# Mutating a minibinder against an HPt domain-containing protein

The surface this binder covered was built mostly from helices. It belonged to an HPt domain-containing protein from Bacillota, and it mixed hydrophobic side chains with polar ones and a good many acidic ones. The binder was a helical minibinder of 77 residues that met this surface with its first and third helices.

The target sequence: MVKRKMDIEAALSHLGGSKPLFDTLISGFYNQYSHVDDDIKKLLVTGNQEDARLLAHSIKGLSGNLGATELVEKSKALEVAIESDLNTKASDLKAFSKALNEVLEEIVRLLDEVDDAYEEWT

The starting binder: SDPQARFYAVLYRRARRALRRASSRPDLAPLRRALEQIVTALARVMESGGDPSDEETQRALTRAIVVLFALEAALRQ

Here is the predicted structure of the unmutated complex.
């Protein structure tokens, strides 16, 4: 079983198979959200619970567009924990951060993979 | 290791490669010039210890991402 953090085929299909749009989407996600777990933590620590929930909610939706199923699951769990003030907020944030970092690493790998073989034919 | 540094390095390497390939495509000069200007500005900020979270830097990164992959797409034609 291949341990992929993103269903690339599904994500590409939603973009009409456009590799340039896919590369733009994943690069934009990295650029804008690479530290979002720390941002959520800071919002929680400073009492901005609703803003923290909204960020988790946003990552849930965006990770679905990337085909990042585990990050969707962890974002949903974190959003629920914030909304309902559950005792699991710290552990849910840790699980979210782990899933986020796995997606971020996959994005860099995907962007770098184009260098290895694919681009030389153009 | 710094994963953000690796991200920027990969994008920078792809941008430099696209600029080299575009040198033989005069029809793509506007995209090439736009990317050159953005990449030069970003490199200056990063070398001088600029803050990548700065609004101006983030706007330039957003535009550079769009222009880079538009240029790569055009080079495949």
């Amino acid at each position: 079983m291949v341990k992929r953090k993103m269903d690339i085929e599904a994500a590409l299909s939603h973009l009409g198979g456009s590799k340039p749009l896919f590369d733009t989407l994943i690069s934009g996600f990295y650029n804008q959200y690479s530290h979002v777990d720390d941002d959520i933590k800071k919002l929680l620590v400073t009492g901005n619970q609703e803003d923290a929930r909204l960020l988790a909610h946003s990552i849930k939706g965006l990770s679905g567009n990337l085909g990042a199923t585990e990050l969707v699951e962890k974002s949903k769990a974190l959003e629920v924990a914030i909304e309902s003030d559950l005792n699991t907020k710290a552990s849910d944030l840790k699980a979210f951060s782990k899933a986020l970092n796995e997606v971020l690493e996959e994005i860099v790998r995907l962007l770098d993979e184009v260098d290895d073989a694919y681009e030389e034919w153009t | 290791s710094d994963p953000q540094a690796r991200f920027y390095a990969v994008l920078y390497r792809r941008a430099r490669r696209a600029l080299r390939r575009a040198s033989s495509r005069p029809d793509l000069a506007p995209l090439r010039r736009a990317l050159e200007q953005i990449v030069t500005a970003l490199a200056r900020v990063m070398e001088s210890g600029g803050d990548p979270s700065d609004e101006e830097t983030q706007r330039a990164l957003t535009r550079a991402i769009v222009v880079l992959f538009a240029l790569e797409a055009a080079l495949r034609q």

Every structure and binding effect here was computed, and none was measured. In each round a script mutated the template, meaning the best design so far.

## Round 1: P3E

The binder's P3, early in helix 1, made a backbone hydrogen bond to the target's Y30. With P3E, the binder was predicted to bind less tightly. The glutamate kept that bond but sat near the target's E105, so repulsion was a likely cause. The binder's Q58 also lost its hydrogen bond to the target's N31.

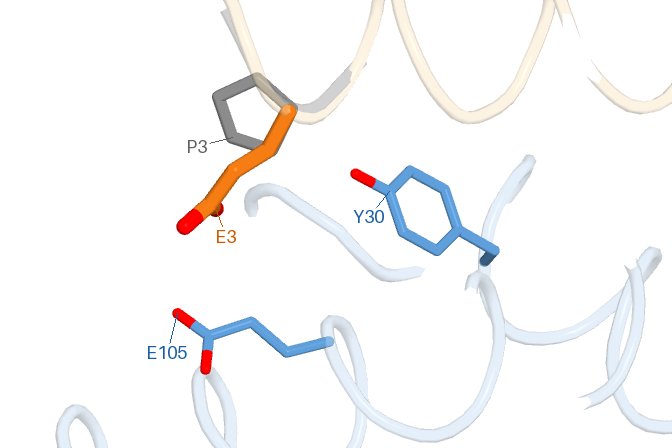
P3E beside the target's Y30 and E105, with the old side chain gray, the new one orange and target residues blue. Each close-up shows one of several predicted models, with close polar atoms joined by dashes; only those that persist from model to model count as bonds in the text.

## Round 2: L11P and E72P

The binder's L11 grazed the target's S27 and L111, while E72 in helix 3 lay near the target's D23. For predicted binding, the two prolines were highly detrimental. No reliable bound arrangement emerged, probably because proline within a helix disrupts its backbone hydrogen bonds.

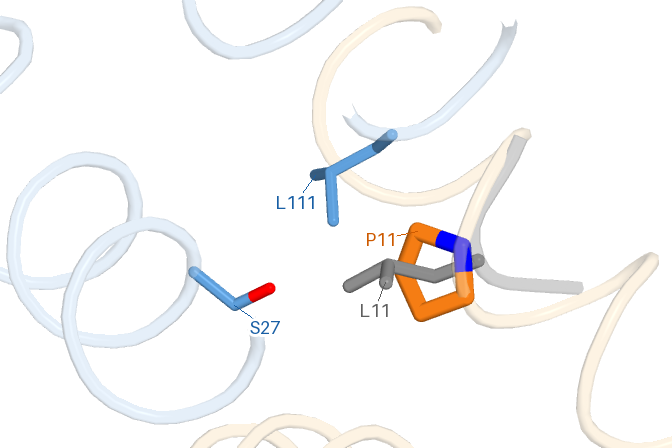
L11P laid onto the template's pose, near the target's S27 and L111.

## Round 3: R6L, F7S and R21K

In helix 1, R6 touched the target's V108 and formed a salt bridge with D112. The binder's F7 nestled among the target's S27, Y30, N31, V108 and L111, while its R21 had no lasting contact. With all three mutated, the modelled complex seemed far more loosely bound. The binder's placement became uncertain. Losing the central aromatic ring was a plausible cause, though it was not tested alone.

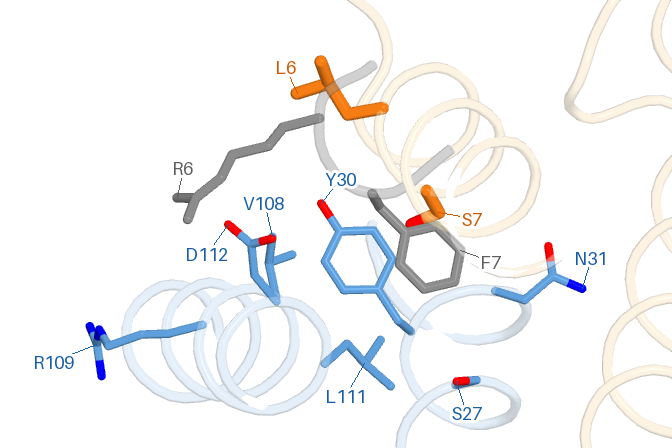
F7S and R6L laid onto the template's pose, with target residues including Y30, V108 and D112.

## Round 4: V10A, L61F and F69L

The binder's V10 rested on the target's L111 and D112, L61 on the target's N31, and F69 on the target's D23 and T24. Binding-wise, this variant was predicted to be severely impaired. It found no convincing position, perhaps because resizing three packing residues spoiled the fit of both helices.

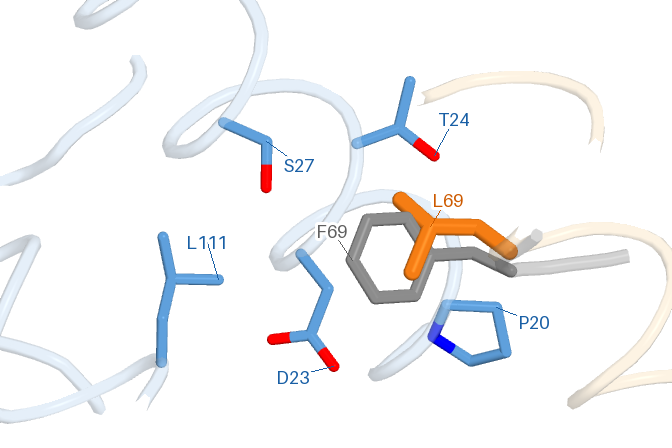
F69L with target residues including P20, D23 and T24.

## Round 5: Q4Y and R17E

The binder's Q4 hydrogen-bonded to the target's Y30 and S34. Further along helix 1, R17 paired with the target's D115 and touched E119. With both mutations, the target was expected to find the binder a looser partner. The tyrosine packed against Y30 and S34 but lacked the S34 hydrogen bond. The glutamate held nothing, and the binder's R13 lost its own bridge to D115. An acid probably suited this acidic region poorly.

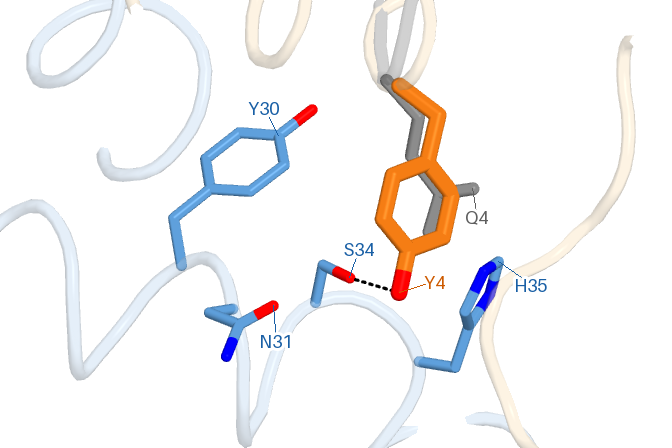
Q4Y beside the target's Y30, N31, S34 and H35.

## Round 6: V10S and T62D

The binder's V10 lay against the target's L111 and D112, whereas T62 in helix 3 only brushed the target's N31. With V10S and T62D, the binder was predicted to bind far less tightly. There was no dependable pose to inspect. Serine may have given up useful hydrophobic packing, but the two effects were not separated.

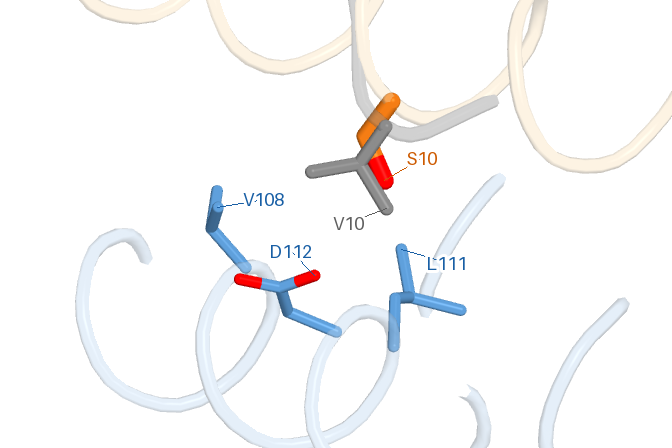
V10S laid onto the template's pose, near the target's V108, L111 and D112.

## Round 7: Q4M, F7A and L61A

The binder's Q4 bonded to the target's Y30 and S34, F7 sat amid the target's Y30, V108 and their neighbors, and L61 leaned on the target's N31. For computed binding, the combination was strongly detrimental. The variant had no well-defined placement, plausibly because two alanines left too little packing surface.

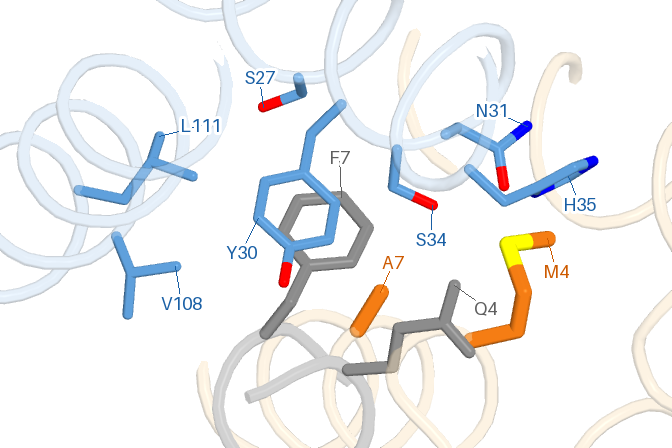
F7A and Q4M laid onto the template's pose, with target residues including Y30, S34 and L111.

## Round 8: R6Y, Y8E and R21H

The binder's R6 engaged the target's V108 and D112. On the same helix, Y8 skimmed the target's N31 and R21 had no regular partner. With these mutations, the modelled complex seemed much more loosely bound. Its geometry was unreliable. Trading two arginines away while adding an acid may have weakened attraction to this acidic surface.

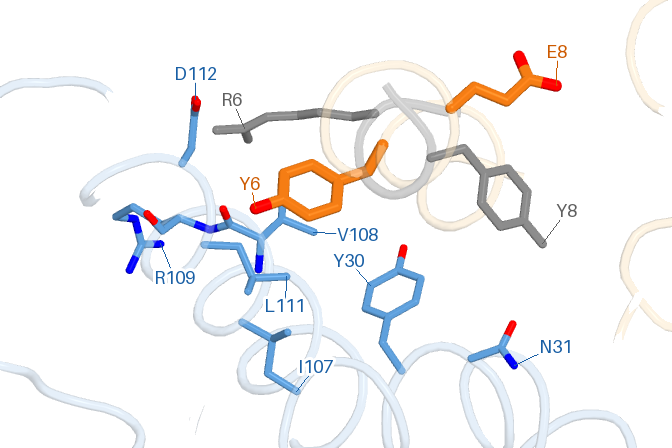
R6Y and Y8E laid onto the template's pose, with target residues including N31, V108 and D112.

## Round 9: P3L

The template was still the starting design, whose P3 offered just a backbone hydrogen bond to the target's Y30. In predicted binding, the P3L variant was greatly improved. Leucine kept the bond and also packed against the target's Y30, L104, E105 and V108. It apparently covered a largely hydrophobic patch that proline left unused and glutamate suited poorly. This variant became the template.

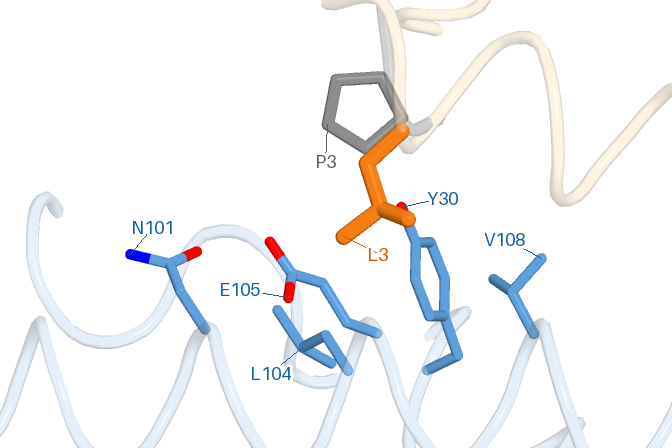
P3L among the target's Y30, L104, E105 and V108.

## Round 10: Q58S

In helix 3, Q58 hydrogen-bonded to the target's N31. With Q58S, the target was expected to find the binder an essentially unchanged partner. A backbone hydrogen bond now linked the position to N31, and the binder's P52 gained contact with the target's H35, perhaps offsetting the lost glutamine. The mutation was not kept.

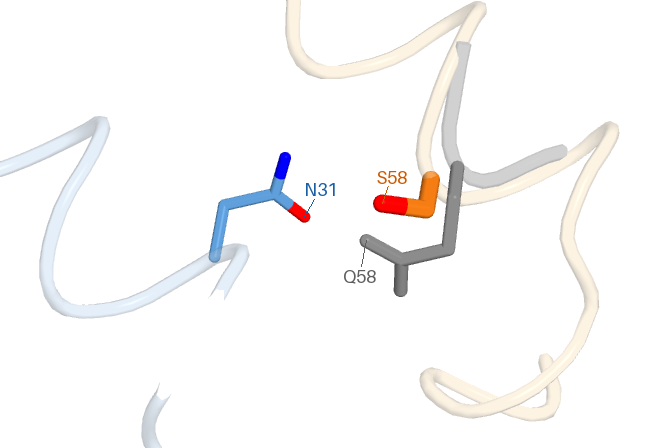
Q58S beside the target's N31.

## Round 11: L61Q

In this template, L61 only lightly touched the target's N31. With L61Q, the binder was predicted to bind much less tightly. Glutamine made similarly faint contact, and the binder's Q58 lost its bond to N31. That hardly explained so large a drop, although leucine may have supported the binder's own fold.

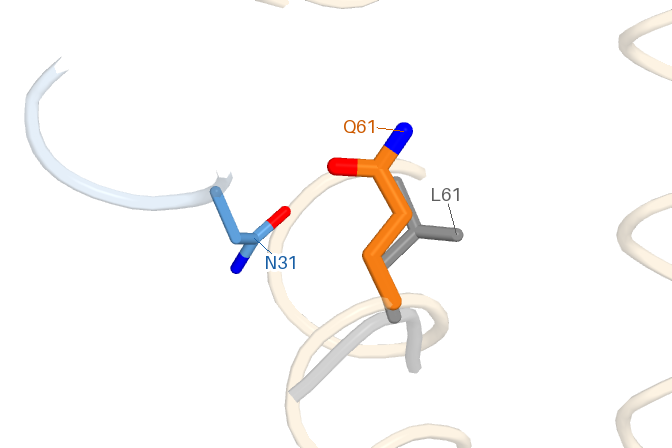
L61Q beside the target's N31.

## Round 12: Q58T and R76E

In helix 3, Q58 hydrogen-bonded to the target's N31 and R76 to the target's Y118. For predicted binding, mutating the pair was beneficial. Threonine made a backbone hydrogen bond to N31, while the glutamate had no steady partner. These contacts did not reveal which mutation helped or why. Both entered the template.

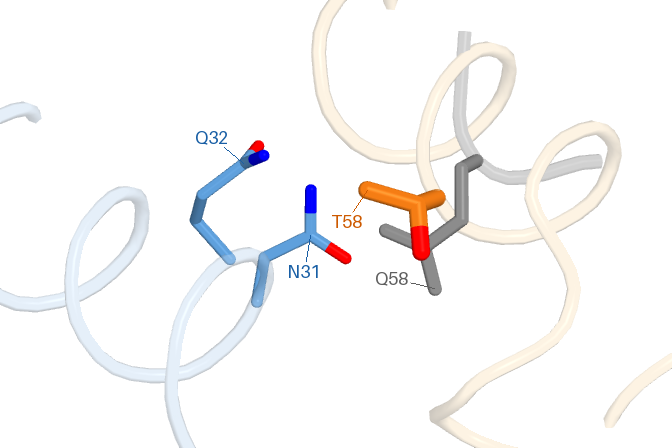
Q58T beside the target's N31 and Q32.

## Round 13: F7W

The binder's F7 still fitted among the target's S27, Y30, N31, V108 and L111. With F7W, the modelled complex seemed more loosely bound. Tryptophan lost S27, and the binder's Q4 and L61 stopped packing against the target's Y30 and N31, respectively. Although the binder's T62 gained a hydrogen bond to the target's Q32, the larger ring probably disturbed the fit.

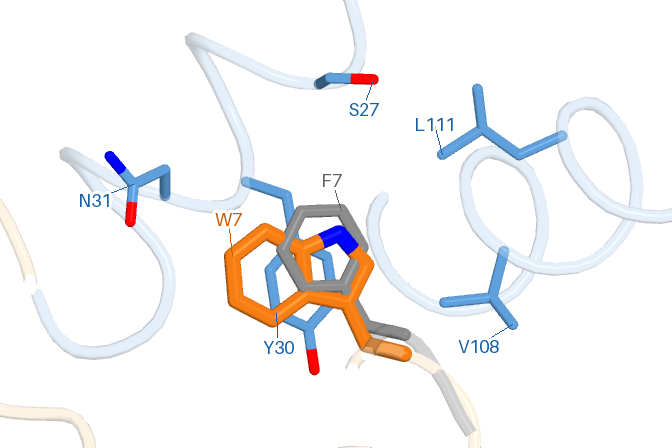
F7W among the target's S27, Y30, N31, V108 and L111.

## Round 14: R20A and A73I

The binder's R20 had no persistent contact, and its A73, late in helix 3, rested on the target's P20. Binding-wise, the variant was computed to be badly impaired. Isoleucine still touched P20 and the new alanine found no partner, so the contacts left the drop unexplained. Extra bulk or lost positive charge could have contributed.

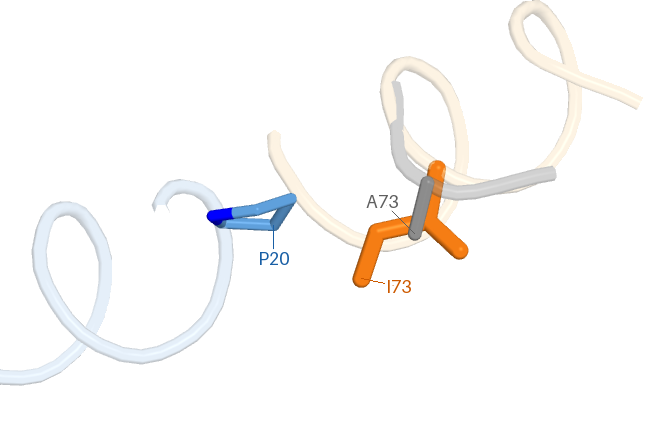
A73I beside the target's P20.

## Round 15: T58S, E72A and A73I

Along helix 3, T58 made a backbone hydrogen bond to the target's N31, E72 lay near the target's D23, and A73 touched the target's P20. With all three mutated, the target was expected to find the binder a far looser partner. Serine lost the bond, while the new alanine and isoleucine both met P20. Any relief from charge repulsion was apparently outweighed.

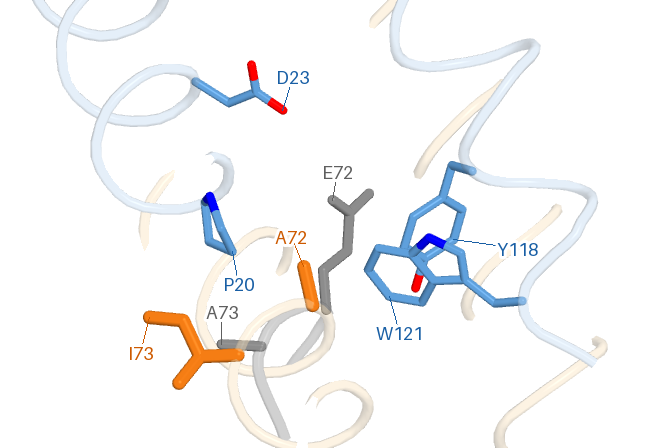
E72A and A73I with the target's P20, D23, Y118 and W121.

## Round 16: S53N

S53 sat in a binder loop without steady target contact. With S53N, the binder was predicted to bind about as tightly. Asparagine just reached the target's H35 and D39, probably too faintly to matter, and the binder's Q4 lost its packing against the target's Y30. The template kept serine.

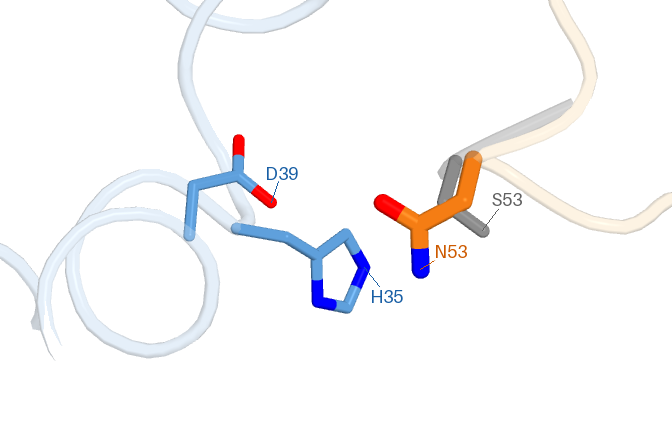
S53N near the target's H35 and D39.

## Round 17: Q4D and E72A

The binder's Q4 packed against and hydrogen-bonded to the target's Y30, while its E72 remained near the target's D23. For modelled binding, the pair of mutations was highly detrimental. Aspartate bonded to the target's Y30 and H35 but lost the packing, and alanine made no lasting contact. Burying a charge may have been costly, though neither mutation was isolated.

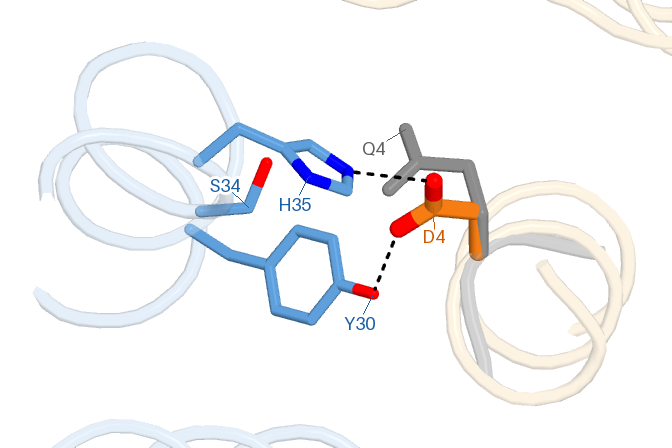
Q4D beside the target's Y30, S34 and H35.

## Round 18: R13K, T62D and V66Q

The binder's R13 formed salt bridges with the target's D112 and D115. In helix 3, T62 hydrogen-bonded to the target's N31 and V66 had no stable contact. With these mutations, the predicted complex seemed more tightly bound. Lysine bridged the target's D112 and D116 and packed against E119, while the aspartate and glutamine only grazed the target's N31 and T24. Lysine's new partners offered a possible explanation, but credit could not be assigned. All three were carried forward.

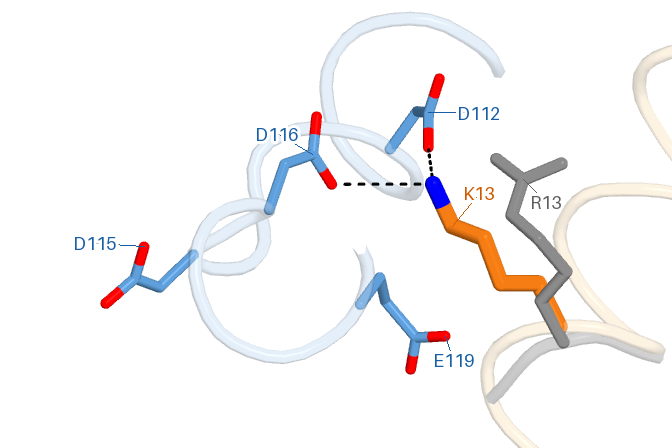
R13K among the target's D112, D115, D116 and E119.

## Round 19: T58S and A73I

The binder's T58 bonded to the target's N31 and packed against Q32, and its A73 touched the target's P20. In predicted binding, this variant was impaired. Serine kept the backbone bond but lost Q32, and isoleucine stayed on P20. The missing threonine methyl group or crowding by isoleucine may have been responsible.

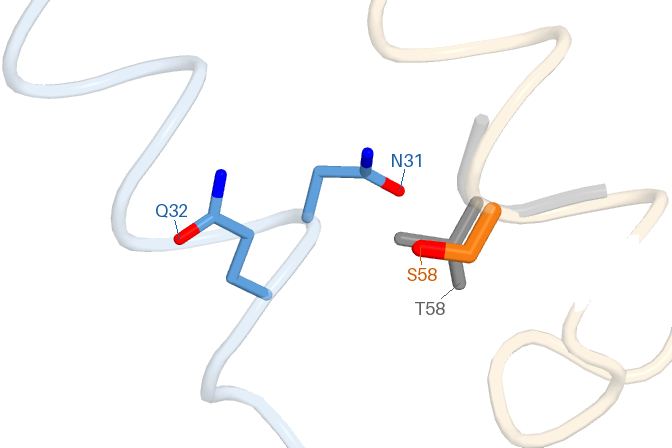
T58S beside the target's N31 and Q32.

## The final design and what the target favored

The best design came from round 18. It carried P3L, R13K, Q58T, T62D, V66Q and R76E, and its predicted binding was far better than at the start, with a confidently modelled interface.

The final binder: SDLQARFYAVLYKRARRALRRASSRPDLAPLRRALEQIVTALARVMESGGDPSDEETTRALDRAIQVLFALEAALEQ

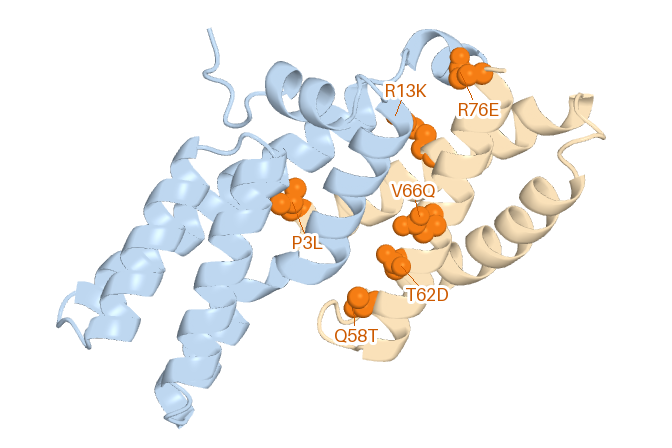
The final complex, with the target pale blue, the binder pale orange and side chains that differ from the start as orange spheres.

The predictions favored a hydrophobic face on helix 1, covering the target's Y30, L104, V108 and L111. Single mutations gave the clearest evidence: leucine beat proline and glutamate at binder position 3, and phenylalanine beat tryptophan at position 7. The binder's V10 continued this face, and its Q4 bonded to the target's Y30. Further along, basic side chains matched the acidic surface, with the binder's K13 meeting the target's D112 and D116, and its R14 meeting the target's D23.

On helix 3, the favored design placed threonine at 58 beside the target's N31 and Q32. It kept the binder's hydrophobic L61, I65 and F69 along the target helix from D23 to N31, and a small alanine at 73 against the target's P20.

The predictions argued against an acid at binder position 3 and against glutamine at 61, despite that position's modest contact. They also disfavored variants with prolines inside the helices, small residues at 7 or 10, replacements for Q4, R6 or R17, or isoleucine at 73. Those last warnings were less certain, because each came from mutations made in combination.